# Substitutions in an antibody Fv designed against a Pseudomonas DUF7683 protein

The target was a DUF7683 domain-containing protein from Pseudomonas, possibly one domain of it.

Target sequence: MTYEVYGIPANSDLAVFETDLPSTVNTETLASIMGWESEEDAFLDYRLTPEQISDIEHLATIELPKELALYLSCHA

Starting Fv, numbered sequentially along VH and VL: VH: QVQLVQSGAEVKKPGASVKVSCKAFGYTFTDSTIHWVRQAPGQGLEWVGWINLRAGVAKYAQKFQGRVTMTRDTSISTAYMELSRLRSDDTAVYYCARSIFRFSPIGLDVWGQGTMVTVSS VL: DIQMTQSPSSVSASVGDRVTIACRASQDIYDNLNWYQQRPGKAPQLLIYAADILHSGVPSRFSGSGSGTDFTLTINSLQPEDFATYYCQQSFGPTSTFGGGTKLEIK

The two are predicted to dock like this:
């Protein structure tokens, strides 16, 4: 399972930012951040909260464009 | 035209099962999530669950856990919801609806016409 | 489960009126709230997603506001086609919940 973050500007339905997350960001680490209770929960795109964005930035050692609406997505 | 077309009305007896189909047109079926939502006569909307059409993975509302199964057949662009051990309070219109883009839960932009399921003795 | 409480359950209004409908979540859902319109005998239609973003083709007299737990749908200058039932829906996390609905009737 691999994960990505994509970003959509306000009043648009088109992503203008996409990044794959490193393998250190996996289902186990994301389950704690996202509050997932089972593996099927990973199979939806989630609008990230400011706290979730911060946790992912720290875990992945990246900076995300916070002016966009950011979504977490999985690829099986 | 993007649209979802559902199977016809069903009349069932208590204890039976029903399987409702939802066929998609006009977009890439596997790039979406289908939600199932029901509405009892004169009542509000009740979320039943979703299925990720690419992975075939589903999540159900707790109320339906153990009685509902959501599946799909990608070769005919069709999603299914099966509800078992029917009882009279399962009488409702059952809708399928597509998320606005990709697997996002942010809105259901295309809805099927609904399938009336009547459970009576 | 996140509970969604809509108020009022019904409202009577005239063409040209301004109407507001409220939706309250039992916990912080940030901006993960959607609004739907349902005319009698029809499937629901998406009006607003992410609390305040108008869905394509929805008239500008509709607007949404709020974040956290308290949200509002506003309809400015009601038209005859706006008499319907309105539902909010939270889409925070892996499950979803609809509000009980608000029926908007002609006075």
């Amino acid at each position: 399972m691999t994960y990505e973050v994509y970003g959509i500007p306000a009043n648009s339905d088109l992503a203008v930012f996409e990044t794959d997350l490193p393998s250190t960001v996996n289902t186990e680490t994301l389950a704690s951040i996202m509050g997932w209770e089972s593996e099927e929960d990973a199979f939806l795109d989630y609008r990230l909260t400011p706290e979730q964005i911060s946790d992912i930035e720290h875990l992945a050692t990246i900076e995300l464009p916070k002016e966009l609406a950011l979504y977490l997505s999985c690829h099986a | 035209q993007v649209q979802l077309v559902q199977s016809g009305a069903e009349v069932k007896k208590p204890g039976a099962s029903v399987k409702v189909s939802c066929k998609a047109f006009g977009y890439t079926f596997t790039d979406s999530t289908i939600h199932w939502v029901r509405q009892a006569p004169g009542q509000g909307l009740e979320w039943v669950g979703w299925i990720n059409l690419r992975a075939g993975v589903a999540k159900y509302a707790q109320k339906f856990q153990g009685r509902v199964t959501m599946t799909r057949d990608t070769s005919i662009s069709t999603a299914y919801m099966e509800l078992s051990r029917l009882r009279s309070d399962d009488t409702a219109v059952y809708y399928c609806a597509r998320s606005i883009f990709r697997f996002s839960p942010i809105g259901l932009d295309v809805w099927g016409q609904g399938t009336m399921v009547t459970v009576s003795s | 489960d996140i509970q969604m409480t809509q108020s009022p359950s019904s409202v009577s209004a005239s063409v040209g009126d301004r109407v507001t409908i409220a939706c309250r979540a039992s916990q912080d859902i940030y901006d993960n709230l959607n609004w739907y319109q349902q005319r009698p005998g029809k499937a629901p239609q998406l009006l607003i997603y992410a609390a305040d973003i108008l869905h394509s083709g929805v008239p500008s007299r509709f607007s949404g506001s709020g974040s956290g737990t308290d949200f509002t749908l506003t309809i400015n200058s009601l038209q005859p086609e706006d008499f319907a039932t309105y539902y909010c829906q939270q889409s925070f996390g892996p499950t979803s919940t609809f509000g009980g609905g608000t029926k908007l009737e002609i006075k």

All structures and outcomes were inferred from computational predictions, not measured.

## VL Gly93Met + Pro94Trp

VL Gly93Met + Pro94Trp was predicted to compromise affinity severely relative to the starting design, the initial running best. VL Pro94, in CDR-L3, had rested against target Asp41 and Tyr46. Tryptophan kept both contacts and extended to target Gly35, Trp36 and Glu37, while VL Met93 only grazed target Tyr46. The broader contact did not explain the loss.

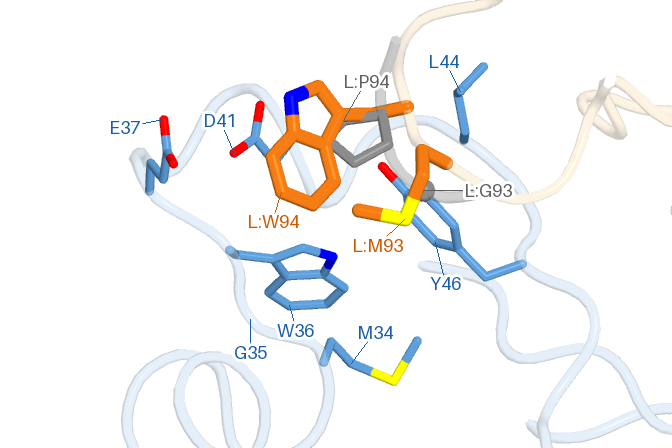
VL Gly93Met + Pro94Trp, with old side chains in gray, new ones in orange, and target residues including Trp36, Asp41 and Tyr46 in blue. Dashes in these pictures mark polar contacts in a single prediction; the text goes by what most predictions agree on, which may be fewer bonds.

## VL Gly93His + Pro94Arg

The modeled complex suggested that VL Gly93His + Pro94Arg greatly loosened binding. The arginine formed salt bridges with target Glu37 and Asp41 and hydrogen-bonded to the target Gly35 backbone, whereas the histidine made little contact. Despite the matching charges, VH Lys59 lost its packing against target Glu40.

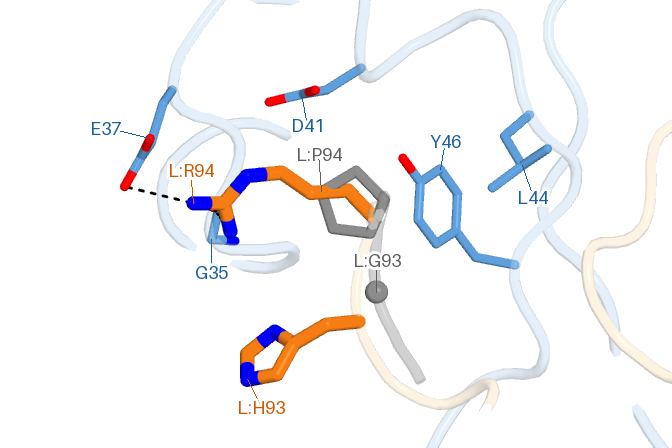
VL Gly93His + Pro94Arg beside target Gly35, Glu37, Asp41 and Tyr46.

## VH Ala55Met

With VH Ala55Met in place, predicted binding was about the same as for the running best. The longer CDR-H2 side chain retained alanine's contact with target Phe43 and also reached target Ala76.

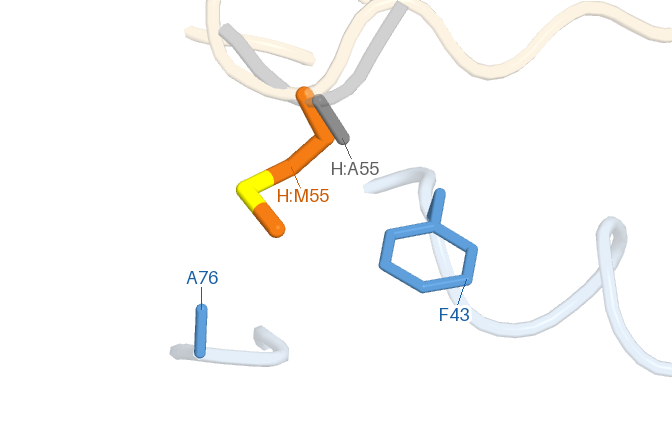
VH Ala55Met with target Phe43 and Ala76.

## VH Asn52Leu

Predicted binding of the VH Asn52Leu variant was strongly impaired. This CDR-H2 asparagine had both packed against target Phe43 and hydrogen-bonded to its backbone. Leucine preserved only the packing, and VH Trp50 lost contact with the same residue, suggesting that the amide helped position the loop.

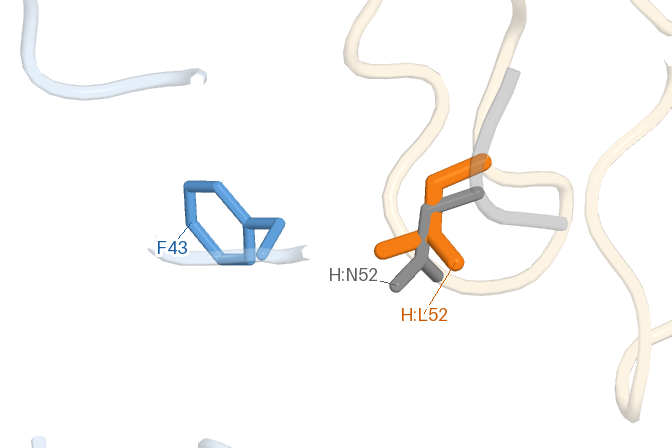
VH Asn52Leu beside target Phe43.

## VL Pro94Gly

Computed affinity for VL Pro94Gly declined sharply from the running best. Glycine merely brushed target Asp41, Leu44 and Tyr46, and VH Lys59 no longer packed against target Glu40. Removing the proline ring probably cost both contact surface and loop rigidity.

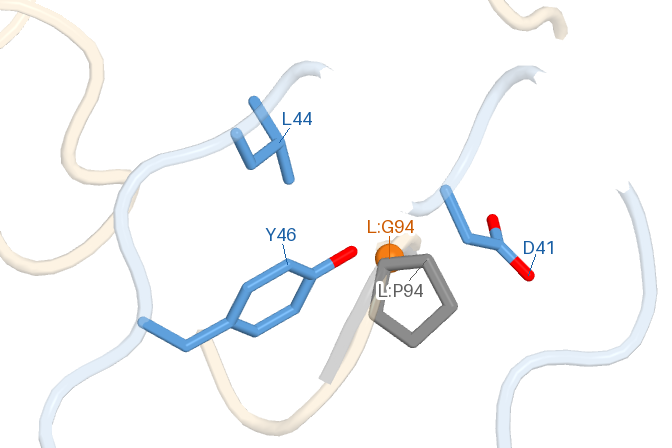
VL Pro94Gly with target Asp41, Leu44 and Tyr46.

## VH Ala55Phe

VH Ala55Phe produced predicted binding equivalent to that of the running best. Like methionine, phenylalanine added target Ala76 to the existing Phe43 contact. Hydrophobic bulk appeared to be tolerated here but unnecessary.

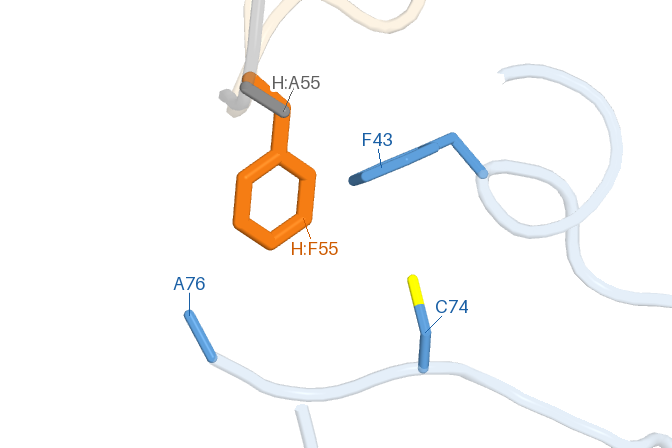
VH Ala55Phe near target Phe43, Cys74 and Ala76.

## VL Pro94Tyr

VL Pro94Tyr was predicted to reduce affinity greatly. Tyrosine added target Trp36 and Glu37 to proline's contacts, but VH Lys59 again lost its packing against target Glu40. With small, aromatic and charged replacements all faring poorly, proline's constraint on the backbone seemed the likely advantage.

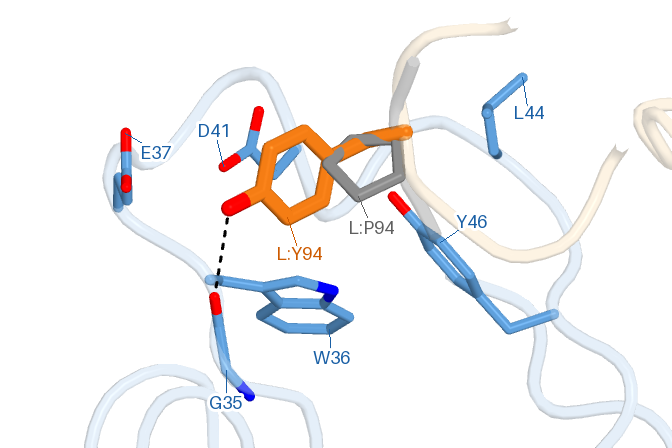
VL Pro94Tyr among target Trp36, Glu37, Asp41 and Tyr46.

## VH Ile106Leu + VL Asp31Leu

Modeling suggested that VH Ile106Leu + VL Asp31Leu loosened binding. In CDR-H3, VH Leu106 kept isoleucine's contact with target Tyr71 and added Asp45, Tyr46 and Arg47. In CDR-L1, VL Leu31 traded a salt bridge to target Arg47 for packing against Arg47 and Thr49. The Fv shifted, breaking the bridge between VH Lys59 and target Asp41. Lost charge pairing may have outweighed the new packing, although neither substitution was tested alone.

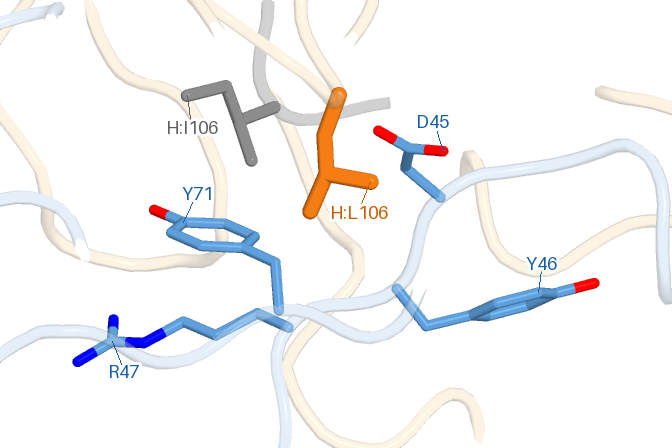
VH Ile106Leu with target Asp45, Tyr46, Arg47 and Tyr71.

## VH Trp50Asn + Val57Thr

With VH Trp50Asn + Val57Thr, predicted binding was far weaker than for the running best. In CDR-H2, the tryptophan had covered target Phe43 and Leu44, and the valine target Glu40 and Phe43. Polar replacements presumably suited this largely hydrophobic patch poorly, but the variant could not be placed reliably, leaving its contacts unknown.

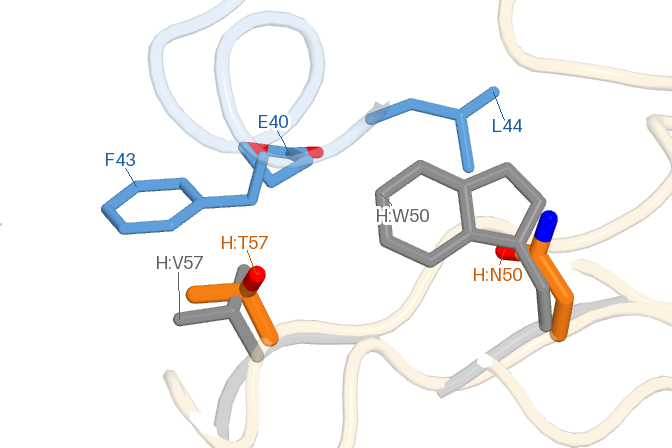
VH Trp50Asn + Val57Thr laid onto the earlier design's pose, with target Glu40, Phe43 and Leu44.

## VH Arg54Met + VL Pro94Tyr

The VH Arg54Met + VL Pro94Tyr variant was impaired in predicted binding, though less than with the tyrosine alone. VH position 54, in CDR-H2, made no consistent target contact before or after. The tyrosine now hydrogen-bonded to target Glu37, and VH Arg102 gained packing against target Glu18, so any relief from the methionine was probably indirect.

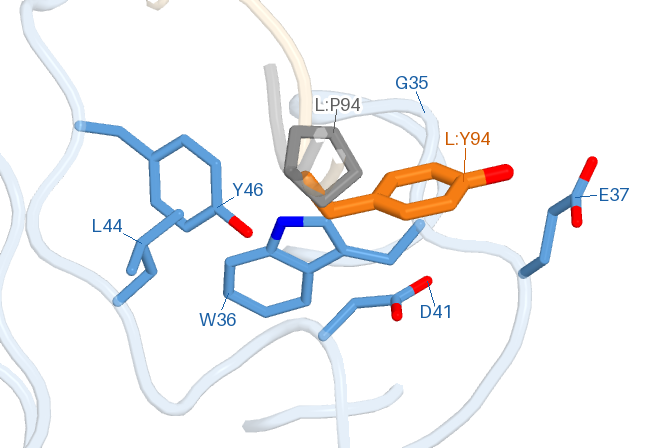
VL Pro94Tyr near target Trp36, Glu37, Asp41 and Tyr46.

## VH Trp50Tyr

Expected affinity for VH Trp50Tyr fell below that of the running best. Tyrosine stayed against target Leu44 and hydrogen-bonded to the target Glu40 backbone, but gave up target Phe43. The larger tryptophan ring seemed better able to span both hydrophobic residues.

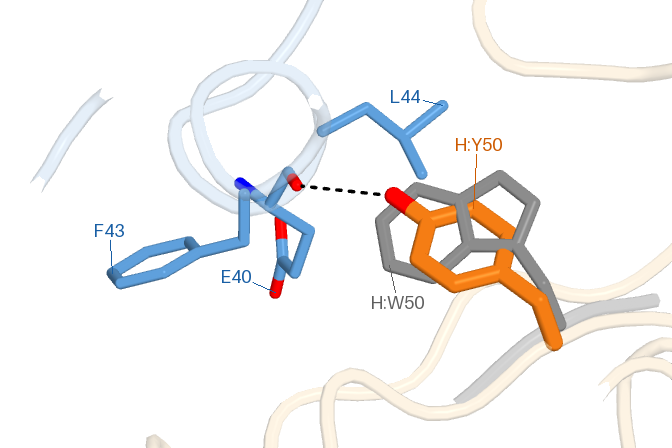
VH Trp50Tyr beside target Glu40, Phe43 and Leu44.

## VH Ile106Arg

VH Ile106Arg produced tighter predicted binding and became the running best. Where isoleucine had touched target Tyr71, arginine lay against target Asp45 and hydrogen-bonded to its backbone. The Fv shifted: VH Ser104 gained a backbone-to-backbone hydrogen bond with target Asp13, and VH Pro105 met target Tyr6 and Ile8, while VL Tyr30 left target Pro50. A long hydrogen-bond donor may have helped by reseating CDR-H3.

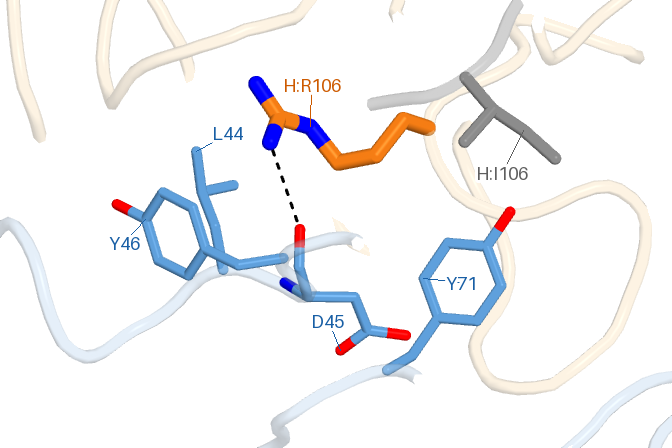
VH Ile106Arg with target Leu44, Asp45, Tyr46 and Tyr71.

## VH Val57Leu + Pro105Ile

VH Val57Leu + Pro105Ile was predicted to compromise affinity relative to the new running best. The leucine kept target Phe43 but lost Glu40, and the isoleucine kept target Tyr71 but exchanged Tyr6 and Ile8 for Asp45. The newly acquired hydrogen bonds of VH Ser104 and VH Arg106 disappeared. The proline may have held CDR-H3 in shape, but the two effects were not separated.

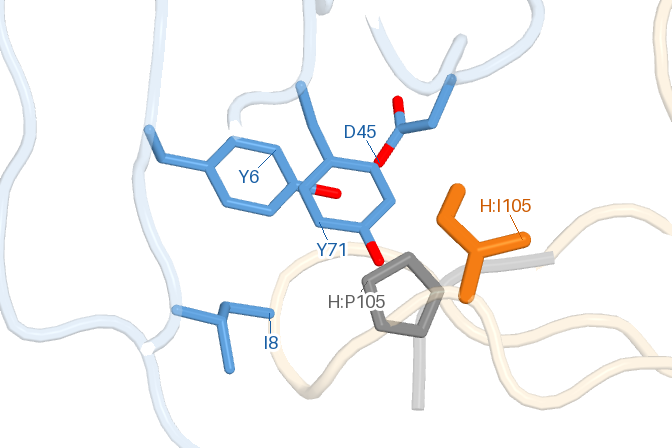
VH Pro105Ile among target Tyr6, Ile8, Asp45 and Tyr71.

## VH Phe101Leu + Phe103Thr

The modeled complex indicated that VH Phe101Leu + Phe103Thr left binding essentially unchanged. The leucine nearly lost its predecessor's contact with target Asp45, and the threonine kept target Asp13 but not Leu14. Neither CDR-H3 ring appeared essential on this partly acidic surface.

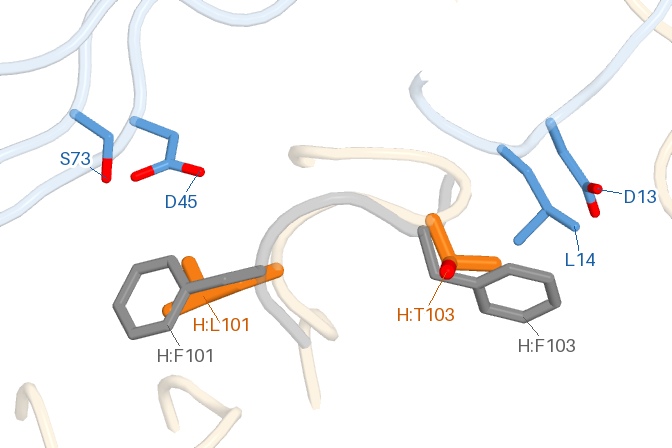
VH Phe101Leu + Phe103Thr near target Asp13, Leu14 and Asp45.

## VH Phe101Arg + VL Asn32Gln

With VH Phe101Arg + VL Asn32Gln in place, predicted binding was stronger, and both substitutions joined VH Ile106Arg in the running best. VH Arg101 replaced packing against target Asp45 with a salt bridge to target Glu4 and a hydrogen bond to target Ser73. In CDR-L1, the longer VL Gln32 rested against target Arg47, which asparagine had scarcely reached. VH Lys59 also gained a salt bridge to target Glu40, and VL Tyr30 gained packing against target Arg47 and Pro50. Either substitution, or both, could have been responsible.

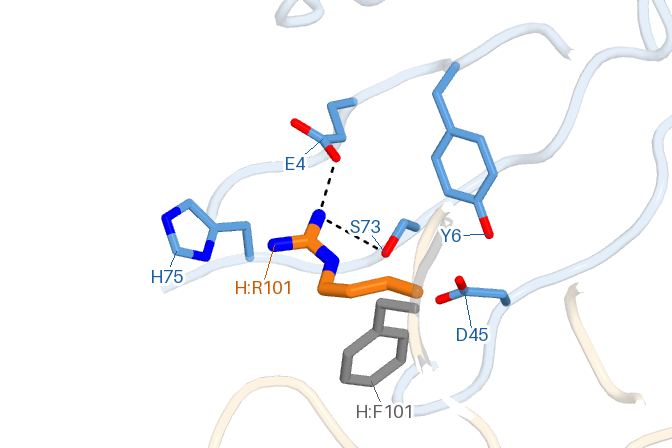
VH Phe101Arg with target Glu4, Asp45 and Ser73.

## VL Tyr49Leu + Ile53His

Predicted binding of the VL Tyr49Leu + Ile53His variant was about unchanged, and the pair was not retained. Replacing the framework tyrosine removed a hydrogen bond to the target Ser12 backbone and packing against target Asp13. In CDR-L2, where isoleucine had made little contact, histidine hydrogen-bonded to target Asp13 and the backbones of Ala10 and Ser12. Gains and losses may have canceled.

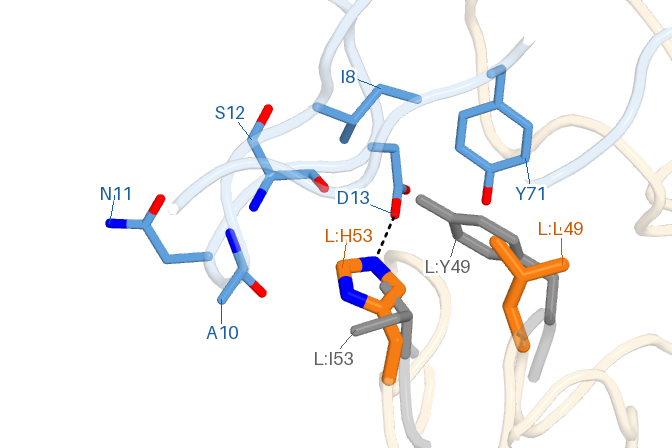
VL Tyr49Leu + Ile53His beside target Ala10, Ser12, Asp13 and Tyr71.

## VH Arg54Glu

Computed affinity for VH Arg54Glu showed no clear departure from the running best. Arginine had lacked a steady partner, and glutamate only skimmed target His75. VH Arg101 lost its salt bridge to target Glu4, suggesting that this bridge was not decisive by itself.

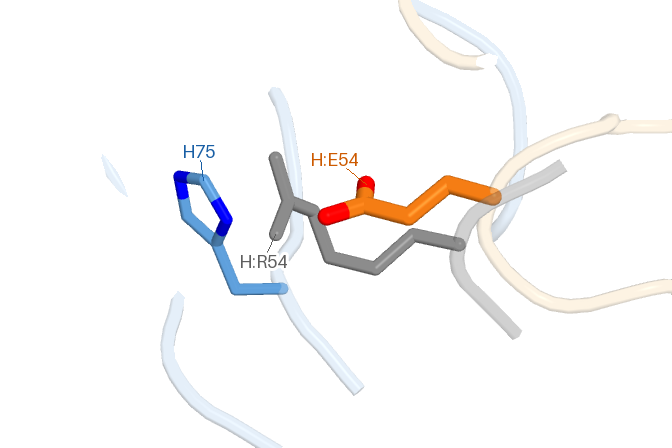
VH Arg54Glu near target His75.

## VH Phe101Arg + VH Ile106Arg + VL Asn32Gln

The overall best design carried these three substitutions. Its interface was modeled with confidence, and it was predicted to bind far better than the starting Fv.

Final sequence: VH: QVQLVQSGAEVKKPGASVKVSCKAFGYTFTDSTIHWVRQAPGQGLEWVGWINLRAGVAKYAQKFQGRVTMTRDTSISTAYMELSRLRSDDTAVYYCARSIRRFSPRGLDVWGQGTMVTVSS VL: DIQMTQSPSSVSASVGDRVTIACRASQDIYDQLNWYQQRPGKAPQLLIYAADILHSGVPSRFSGSGSGTDFTLTINSLQPEDFATYYCQQSFGPTSTFGGGTKLEIK

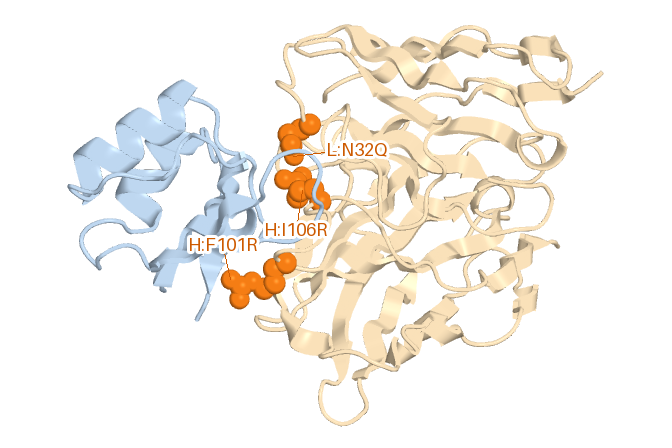
The final complex, with the target in pale blue, the Fv in pale orange and the substituted side chains as orange spheres.

The predictions favored a CDR-H3 with long, basic side chains facing acidic target residues: VH Arg106 at Asp45, VH Arg101 at Glu4, and VH Arg102 at Glu4 and Glu18. Within that loop, VH Pro105 covered target Tyr6, Ile8 and Tyr71. The target's Phe43 and Leu44 patch was best served by the large ring of VH Trp50 and the hydrogen-bonding amide of VH Asn52, with VH Lys59 pairing with nearby target Glu40 and Asp41. The favored design surrounded target Arg47 with aromatic VL Tyr30, acidic VL Asp31 and polar VL Gln32.

The predictions disfavored replacing VL Pro94, shrinking VH Trp50 or removing the VH Asn52 amide. Less certainly, because these were changed only in pairs, they also argued against replacing VL Asp31, VH Val57 or VH Pro105. Added contact did not reliably improve predicted binding, and extra bulk at VH position 55 brought no benefit.